Designing a minibinder against phosphoribosyl-ATP pyrophosphohydrolase

The target is a phosphoribosyl-ATP pyrophosphohydrolase from unclassified Caudoviricetes.

Target sequence: MINQDDIEAMRPRMPHEKVADFIVAFKGSLDPRLWISLIDEELAEYRAETFGTHNHLKELCDLLYVSTGLSLTVPEHIGMLMRDDEREKSLKQQGQVSRALEEGLQYYGEDVFMEAFARVHDSNMSKLDSNGNPILREDGKVMKGPNYKKPDLTDLLEKAA

Starting binder: MFFLIRKIRNEEDVKKAFKEERKEQIEFLKSKGYENAEKIVDETLGGVEKVYLAYIKRNARRR

Predicted structure:
């Protein structure tokens, strides 16, 4: 008989739980300004992909990933830690992410998106080196290690055709 | 966004967290002179809220 602990271990994890696991495993930065810059980078990559392709779906998942990262590193007193102009900019940036997510959920479907996000999360977790150590850029961004496995989302879009 | 680090277990938690976030961000934008603060915040939070509601719906199906 499956007990309650086994049931919770089998439950699909929420986006913030996955991203929190990543930040802990990789000793990720708690600096919200790094995460804001990462969201700008990811928005540029997202806009470069053709809507409806597996690369576009992958970049959409990356948007949720880094946006969630910002939320986890910013204390609930964000107005006390950021200048007003930075907060205004962050709200506009989050609006762009939120719009992309809404359009993507409608087009790809919730089940496809949630599976894609899980695969992108597994791919991000594969960035550790052979000794279980992260590889960090000078500003704290997690870099791909030698065991990195690129996410494969191609089968998820075959059923949409 | 700050409320996403709170424990979110069910649909009520999602709605409460985003309602509190909406209130805070609307107040901030109004303090800066934005006349369309509610619309801006709806656009800022709407898609992320839908993602969280989708996950809650999927989790409920497994019960």
């Amino acid at each position: 008989m499956i007990n309650q602990d086994d049931i919770e271990a089998m439950r699909p994890r929420m986006p913030h739980e996955k991203v929190a696991d990543f930040i802990v495993a990789f000793k990720g930065s708690l600096d919200p300004r790094l995460w804001i810059s990462l969201i700008d980078e990811e928005l540029a990559e997202y806009r470069a992909e053709t809507f409806g392709t597996h690369n576009h779906l992958k970049e959409l998942c990356d948007l949720l990933y880094v946006s969630t990262g910002l939320s986890l590193t910013v204390p609930e007193h964000i107005g006390m830690l950021m200048r007003d102009d930075e907060r205004e900019k962050s709200l506009k940036q989050q609006g762009q992410v939120s719009r992309a997510l809404e359009e993507g959920l409608q087009y790809y479907g919730e089940d496809v998106f949630m599976e894609a996000f899980a695969r992108v999360h597994d791919s991000n977790m594969s960035k550790l080196d052979s000794n279980g150590n992260p590889i960090l850029r000078e500003d704290g961004k997690v870099m791909k290690g030698p065991n990195y496995k690129k996410p494969d989302l191609t089968d998820l879009l075959e059923k949409a055709a | 966004m700050f409320f996403l680090i709170r424990k979110i277990r069910n649909e009520e938690d999602v709605k409460k967290a985003f309602k509190e976030e909406r209130k805070e961000q609307i107040e901030f934008l109004k303090s800066k002179g934005y006349e369309n603060a509610e619309k801006i915040v709806d656009e800022t939070l709407g898609g992320v809220e839908k993602v969280y509601l989708a996950y809650i719906k999927r989790n409920a199906r497994r019960r």

Every structure and outcome here is a computed prediction, and none comes from a binding experiment.

1. What does F2M/F28Y/K57R do to the starting binder, our first reference? The binder's Phe2 rests on target Val74 and Ile78, its Phe28 covers Asp84, Arg87, Glu88 and Leu91, and its Lys57 pairs with Glu110. The design comes out behind in the prediction. Met2 only grazes target Ser71, Tyr28 keeps just Arg87 and Leu91, and Arg57 finds no lasting partner. Any of these losses could be responsible.

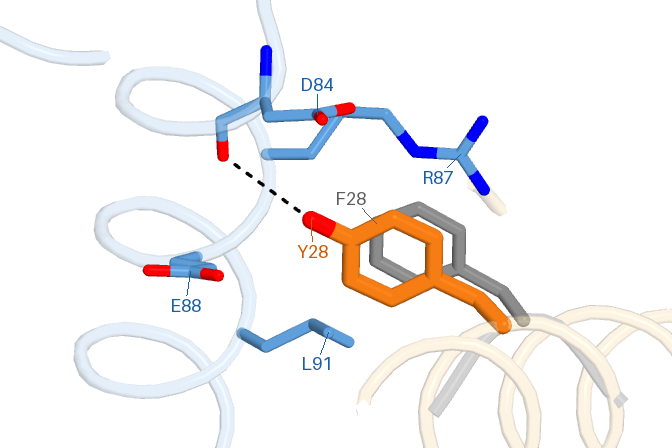
F28Y beside target Asp84, Arg87, Glu88 and Leu91, with the old side chain in gray, the new one in orange and target residues in blue. These views use one predicted model apiece and draw its polar contacts as dashes; some don't hold up in repeat predictions, and the text doesn't count them.

2. In the binder's first helix, Gln25 hydrogen-bonds to target Arg87 and touches Leu91, so how does Q25F fare? It is computed to be unfavorable. The ring still meets Leu91 but cannot replace the hydrogen bond, and binder Glu24 loses its salt bridge to Arg87. That arginine probably needs polar partners.

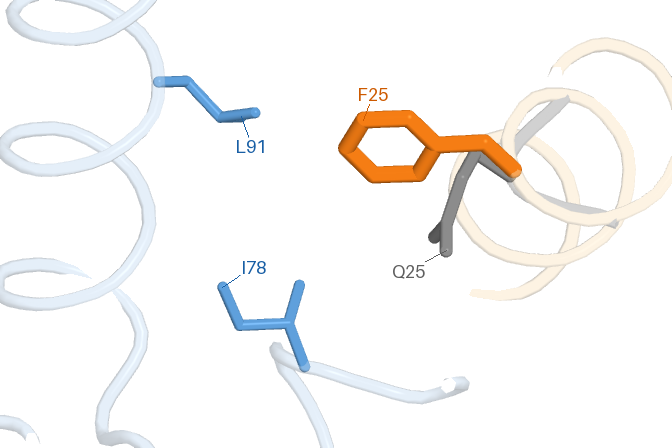
Q25F near target Ile78 and Leu91, with the old binder overlaid on the new pose.

3. What follows from I8F, where the binder's loop only brushes target Met14 and His16? The design underperforms in silico. Phe8 settles against both, while binder Tyr52 loses a hydrogen bond to His16 and binder Lys57 its salt bridge to Glu110. The added packing may not repay those polar losses.

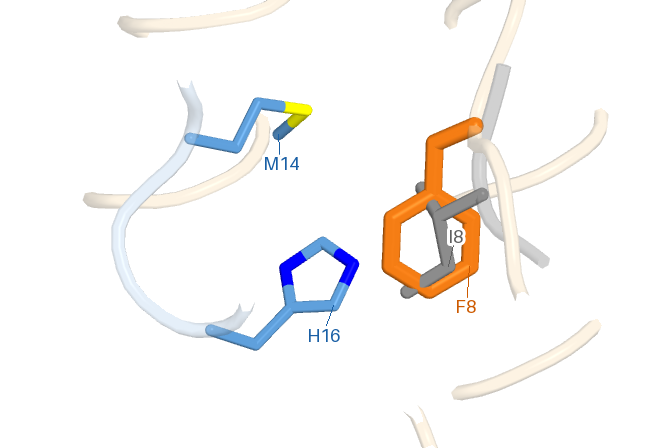
I8F beside target Met14 and His16.

4. Val48, in the binder's second helix, hydrogen-bonds through its backbone to target Ser98. What is the effect of V48R? The replacement comes out behind in the prediction. Arg48 bonds to target Ser71 instead, plausibly too little compensation for placing a charge near the target's nonpolar Leu64 and Leu101.

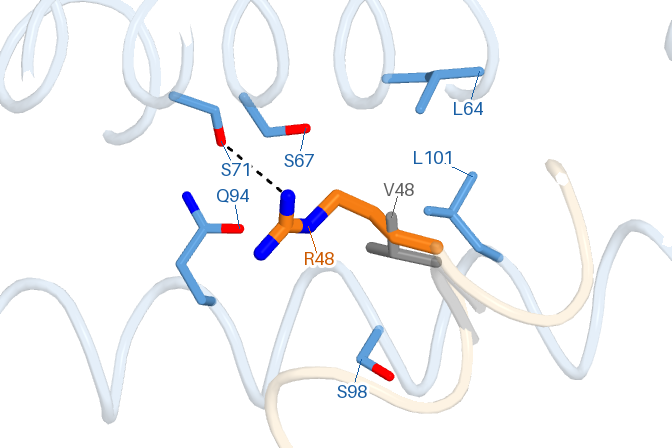
V48R among target Leu64, Ser71, Ser98 and Leu101.

5. How does the binder respond to M1W/G47L/K50G? Its Met1 has no regular partner, its Gly47 backbone bonds to target Ser98, and its Lys50 forms a salt bridge with Glu102. The design is computed to be strongly unfavorable. It cannot be placed reliably on the target, so its contacts are unknown. Crowding at position 47, a lost charge pair and a helix loosened by Gly50 are all possible causes.

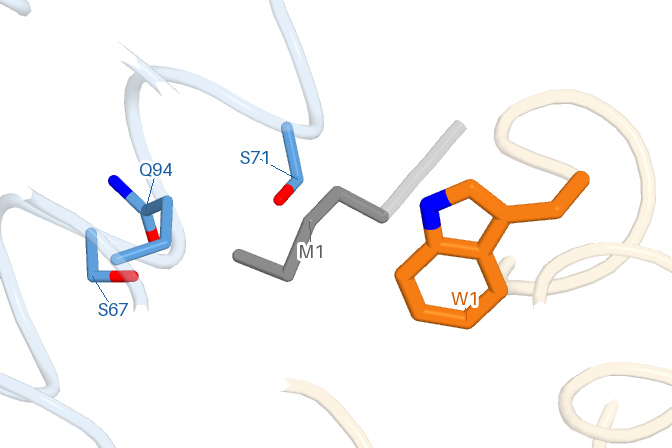
M1W near target Ser67, Ser71 and Gln94, with the variant overlaid on the earlier pose.

6. What happens with G47I alone, where the binder's backbone meets target Ser98? This design falls far behind in the prediction. Ile47 presses against target Ser98, Leu101 and Glu102, while binder Gln25, Tyr34 and Glu43 lose hydrogen bonds. Glycine probably lets the helices approach closely, and a bulky side chain would shift the binder.

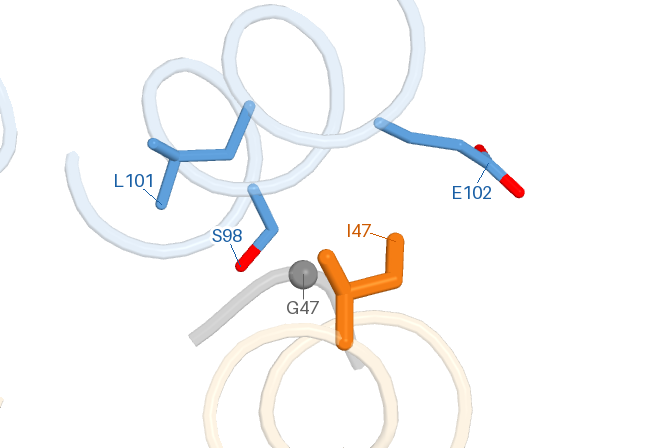
G47I against target Ser98, Leu101 and Glu102.

7. Binder Lys32 forms a salt bridge with target Asp84, so what does the charge-preserving K32R do? It comes out about level in the prediction and is not kept. Arg32 pairs with both Asp84 and Glu88 of the target. Salt bridges compete with water, which may explain why another adds so little.

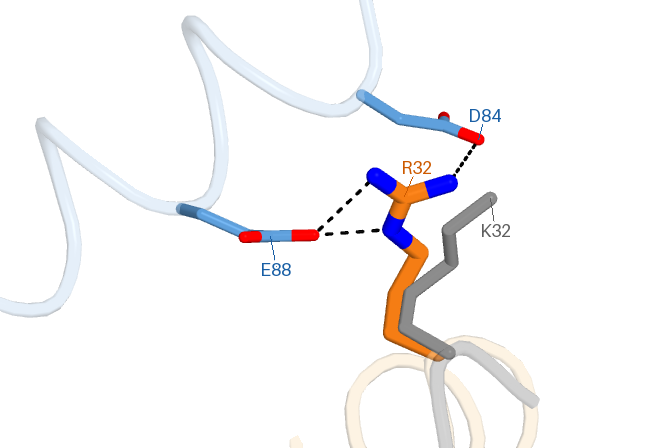
K32R beside target Asp84 and Glu88.

8. What about L4W/G47N/V48R, given that binder Leu4 touches target Ser71 and the backbones of Gly47 and Val48 bond to target Ser98? The design underperforms badly in silico, with no dependable placement on the target. The replacements cannot be separated, though the result fits the idea that position 47 lacks room.

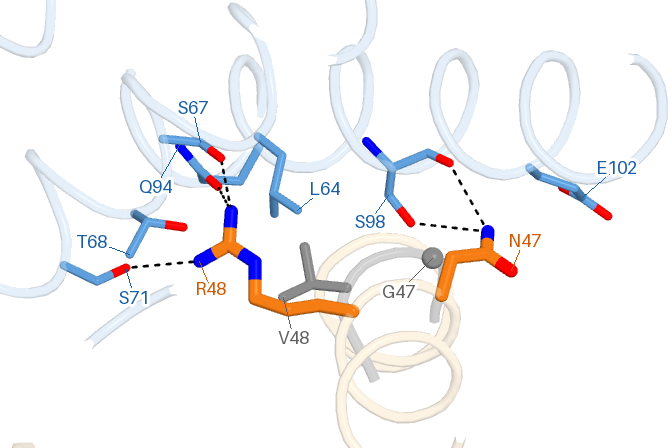
G47N and V48R near target Leu64, Ser71, Ser98 and Glu102.

9. Binder Thr44 hydrogen-bonds to the backbone of target Leu91, touches Gln94 and bonds through its own backbone to Ser98. Where does T44A leave the design? It comes out ahead in the prediction and becomes the reference. Ala44 nestles against Leu91 and Gln94 and keeps the Ser98 bond, although binder Glu43 and Gly46 lose theirs. Binder Tyr34 and Asn59 gain hydrogen bonds to target Lys92 and Pro12, respectively. Alanine is small and favors helices, which likely suits this close approach.

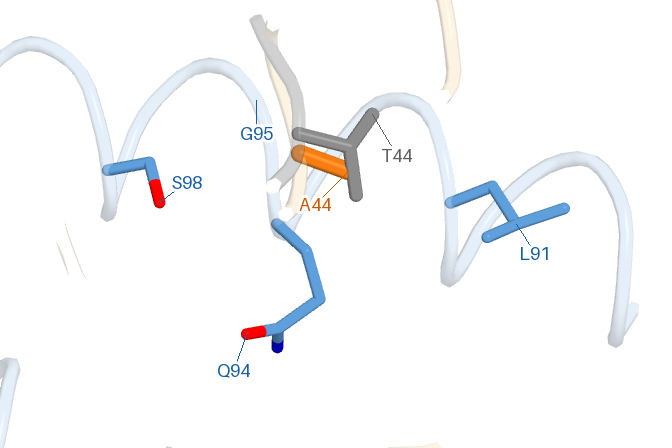
T44A among target Leu91, Gln94, Gly95 and Ser98.

10. With Ala44 in place, what does M1L do where the binder's Met1 skims target residues including Ser71, Arg87 and Ser90? It is computed to be roughly neutral, so methionine stays. Leu1 bonds to Ser71 through its backbone, a contact that needs no particular side chain.

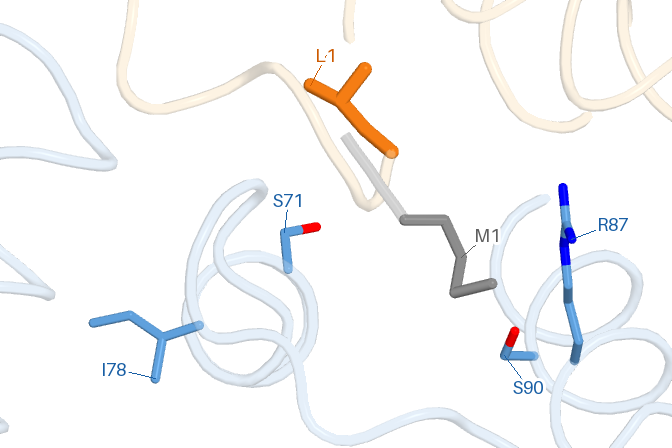
M1L near target Ser71, Ile78, Arg87 and Ser90.

11. Ile5, in the binder's loop, lies against target His16 and makes a backbone hydrogen bond to it. How does I5V compare? The two designs perform about equally in silico, and the reference stands. Val5 touches target Pro75 instead, suggesting that this loop has several comparable resting places.

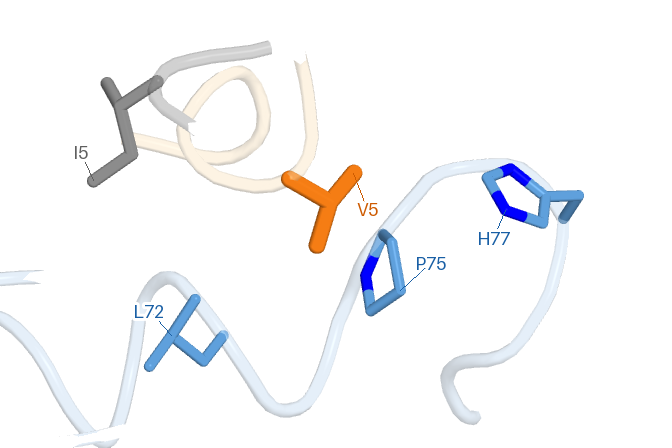
I5V near target Leu72, Pro75 and His77, with the old binder overlaid on the new pose.

12. What comes of Y55F, which removes the hydroxyl from a second-helix ring lying on target Met14, Pro15 and Met114? The prediction is essentially unchanged, and tyrosine is retained. Phe55 keeps those partners and adds target Phe113 and Phe117. The hydroxyl appears dispensable, and additional contacts need not mean a better design.

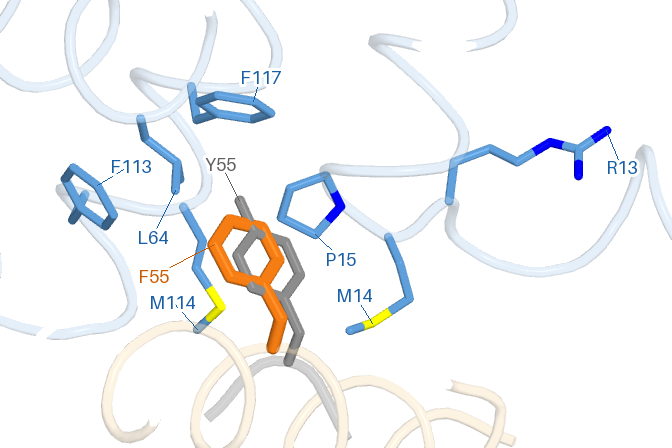
Y55F among target Met14, Pro15, Phe113, Met114 and Phe117.

13. How does F3L/R6F/A44V fare? Binder Phe3 and Arg6 only graze target Val74 and His16, respectively, while Ala44 sits against target Leu91 and Gln94 and bonds to Ser98. The combination is computed to be unfavorable. Leu3 has no stable contact, Phe6 still grazes His16, and Val44 adds target Gly95. The hydrogen bonds that binder Tyr34 and Asn59 gained with T44A disappear. Valine branches like threonine and may undo alanine's fit, though the loop replacements could also contribute.

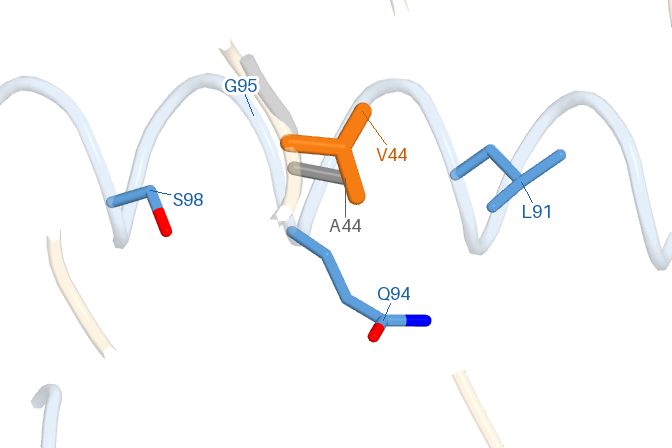
A44V among target Leu91, Gln94, Gly95 and Ser98.

14. What does V48F/Y52F/I56A do along the binder's second helix? Val48 makes its backbone bond to target Ser98, Tyr52 covers target Met14, Pro15 and His16 and bonds to the His16 backbone, and Ile56 touches Met14. The design outperforms the reference in silico and takes its place. Phe48 fits among target Leu64, Ser67, Gln94, Val97, Ser98 and Leu101. Phe52 keeps its packing without the hydrogen bond, and Ala56 still reaches Met14. Filling a largely nonpolar pocket with Phe48 is a plausible explanation, but no design tests that replacement alone.

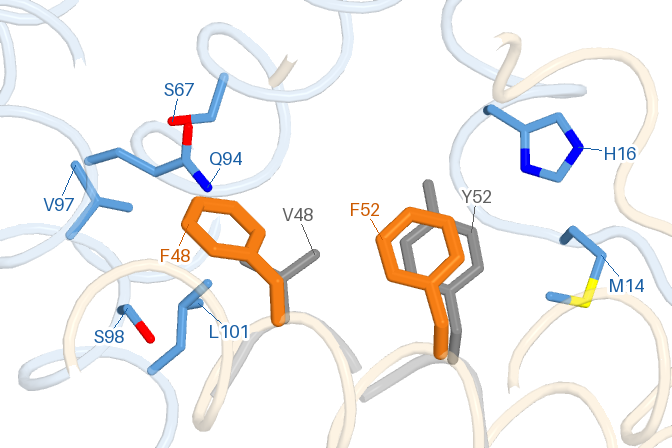
Y52F and V48F with target Met14, His16, Ser67, Gln94, Val97 and Leu101.

15. In this reference, binder Phe2 brushes target Val74, Lys50 pairs with target Glu102, and Asn59 rests on target Pro12. What is the result of F2W/K50A/N59W? It comes out behind in the prediction. Trp59 spreads over target Ile7, Arg11 and Pro12, but Trp2 has no steady partner and Ala50 only skims target Leu105. Losing the Glu102 salt bridge may matter, as may the loosened contacts of binder Ile5.

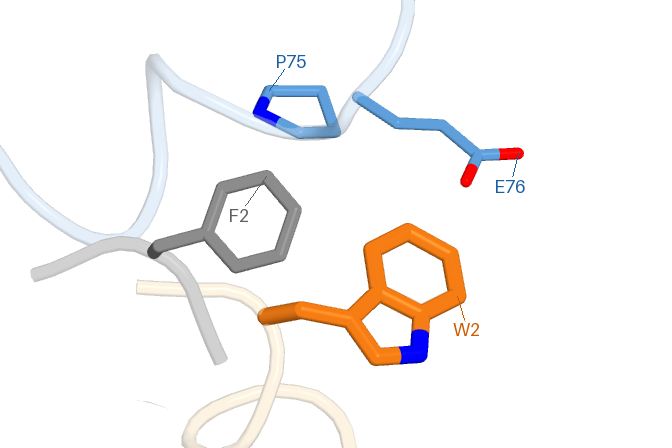
F2W near target Pro75 and Glu76, with the old binder overlaid on the new pose.

16. What if Y55L puts an aliphatic side chain where the binder's ring meets target Met14, Pro15 and Met114? The design underperforms in silico. Leu55 touches the same residues, so the contacts do not explain the drop. Since phenylalanine is tolerated in design 12, a broad aromatic face may fit this patch better.

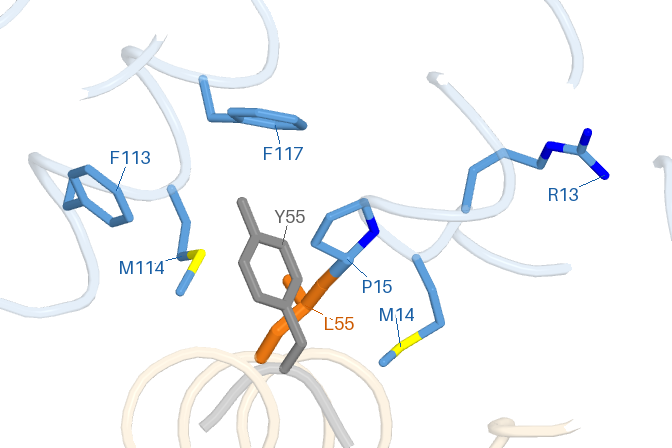
Y55L among target Met14, Pro15, Phe113, Met114 and Phe117.

17. How does Q25E play out where binder Gln25 hydrogen-bonds to target Arg87 and touches Leu91? It is computed to be about neutral and is not carried forward. Glu25 forms a salt bridge with Arg87 and still meets Leu91. Taken with Q25F, this suggests that a polar partner for the arginine matters more than its charge.

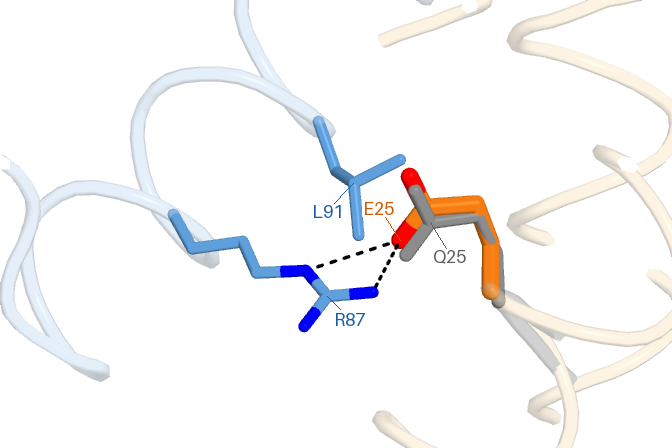
Q25E beside target Arg87 and Leu91.

The best overall is design 14, which carries T44A/V48F/Y52F/I56A. It comes out far ahead of the start in the prediction, with a confidently modelled interface.

Final binder: MFFLIRKIRNEEDVKKAFKEERKEQIEFLKSKGYENAEKIVDEALGGFEKVFLAYAKRNARRR

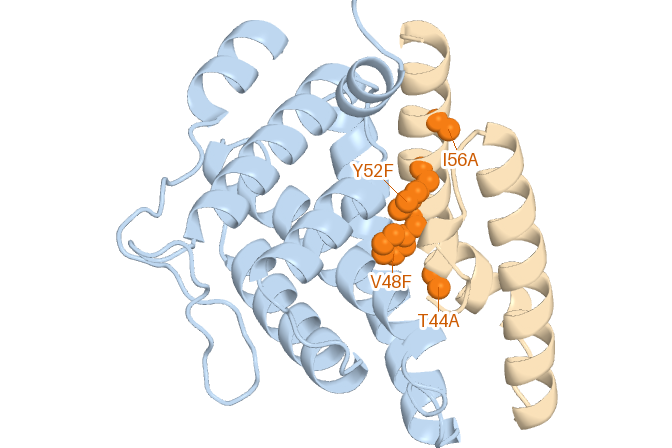
The final complex, with the target in pale blue, the binder in pale orange and side chains that differ from the start as orange spheres.

What does this target want from a binder? The predictions favor a second helix that lies close to target Gln94 and Ser98, with alanine at binder position 44 and glycine at 47. They favor Phe48 in the pocket by target Leu64, Val97 and Leu101, at least when accompanied by Phe52 and Ala56. Aromatic rings at binder positions 52 and 55 cover target Met14 and Pro15, and neither seems to need a hydroxyl.

Around this core, the favored design keeps Phe28 on target Leu91, a polar partner for target Arg87 at position 25, and positive charges at 32 and 50 facing target Asp84 and Glu102. Above all, the predictions argue against bulk at binder position 47, and also against arginine at 48, phenylalanine at 25 and leucine at 55. None of the designs that alter the binder's N-terminal loop brings a predicted gain.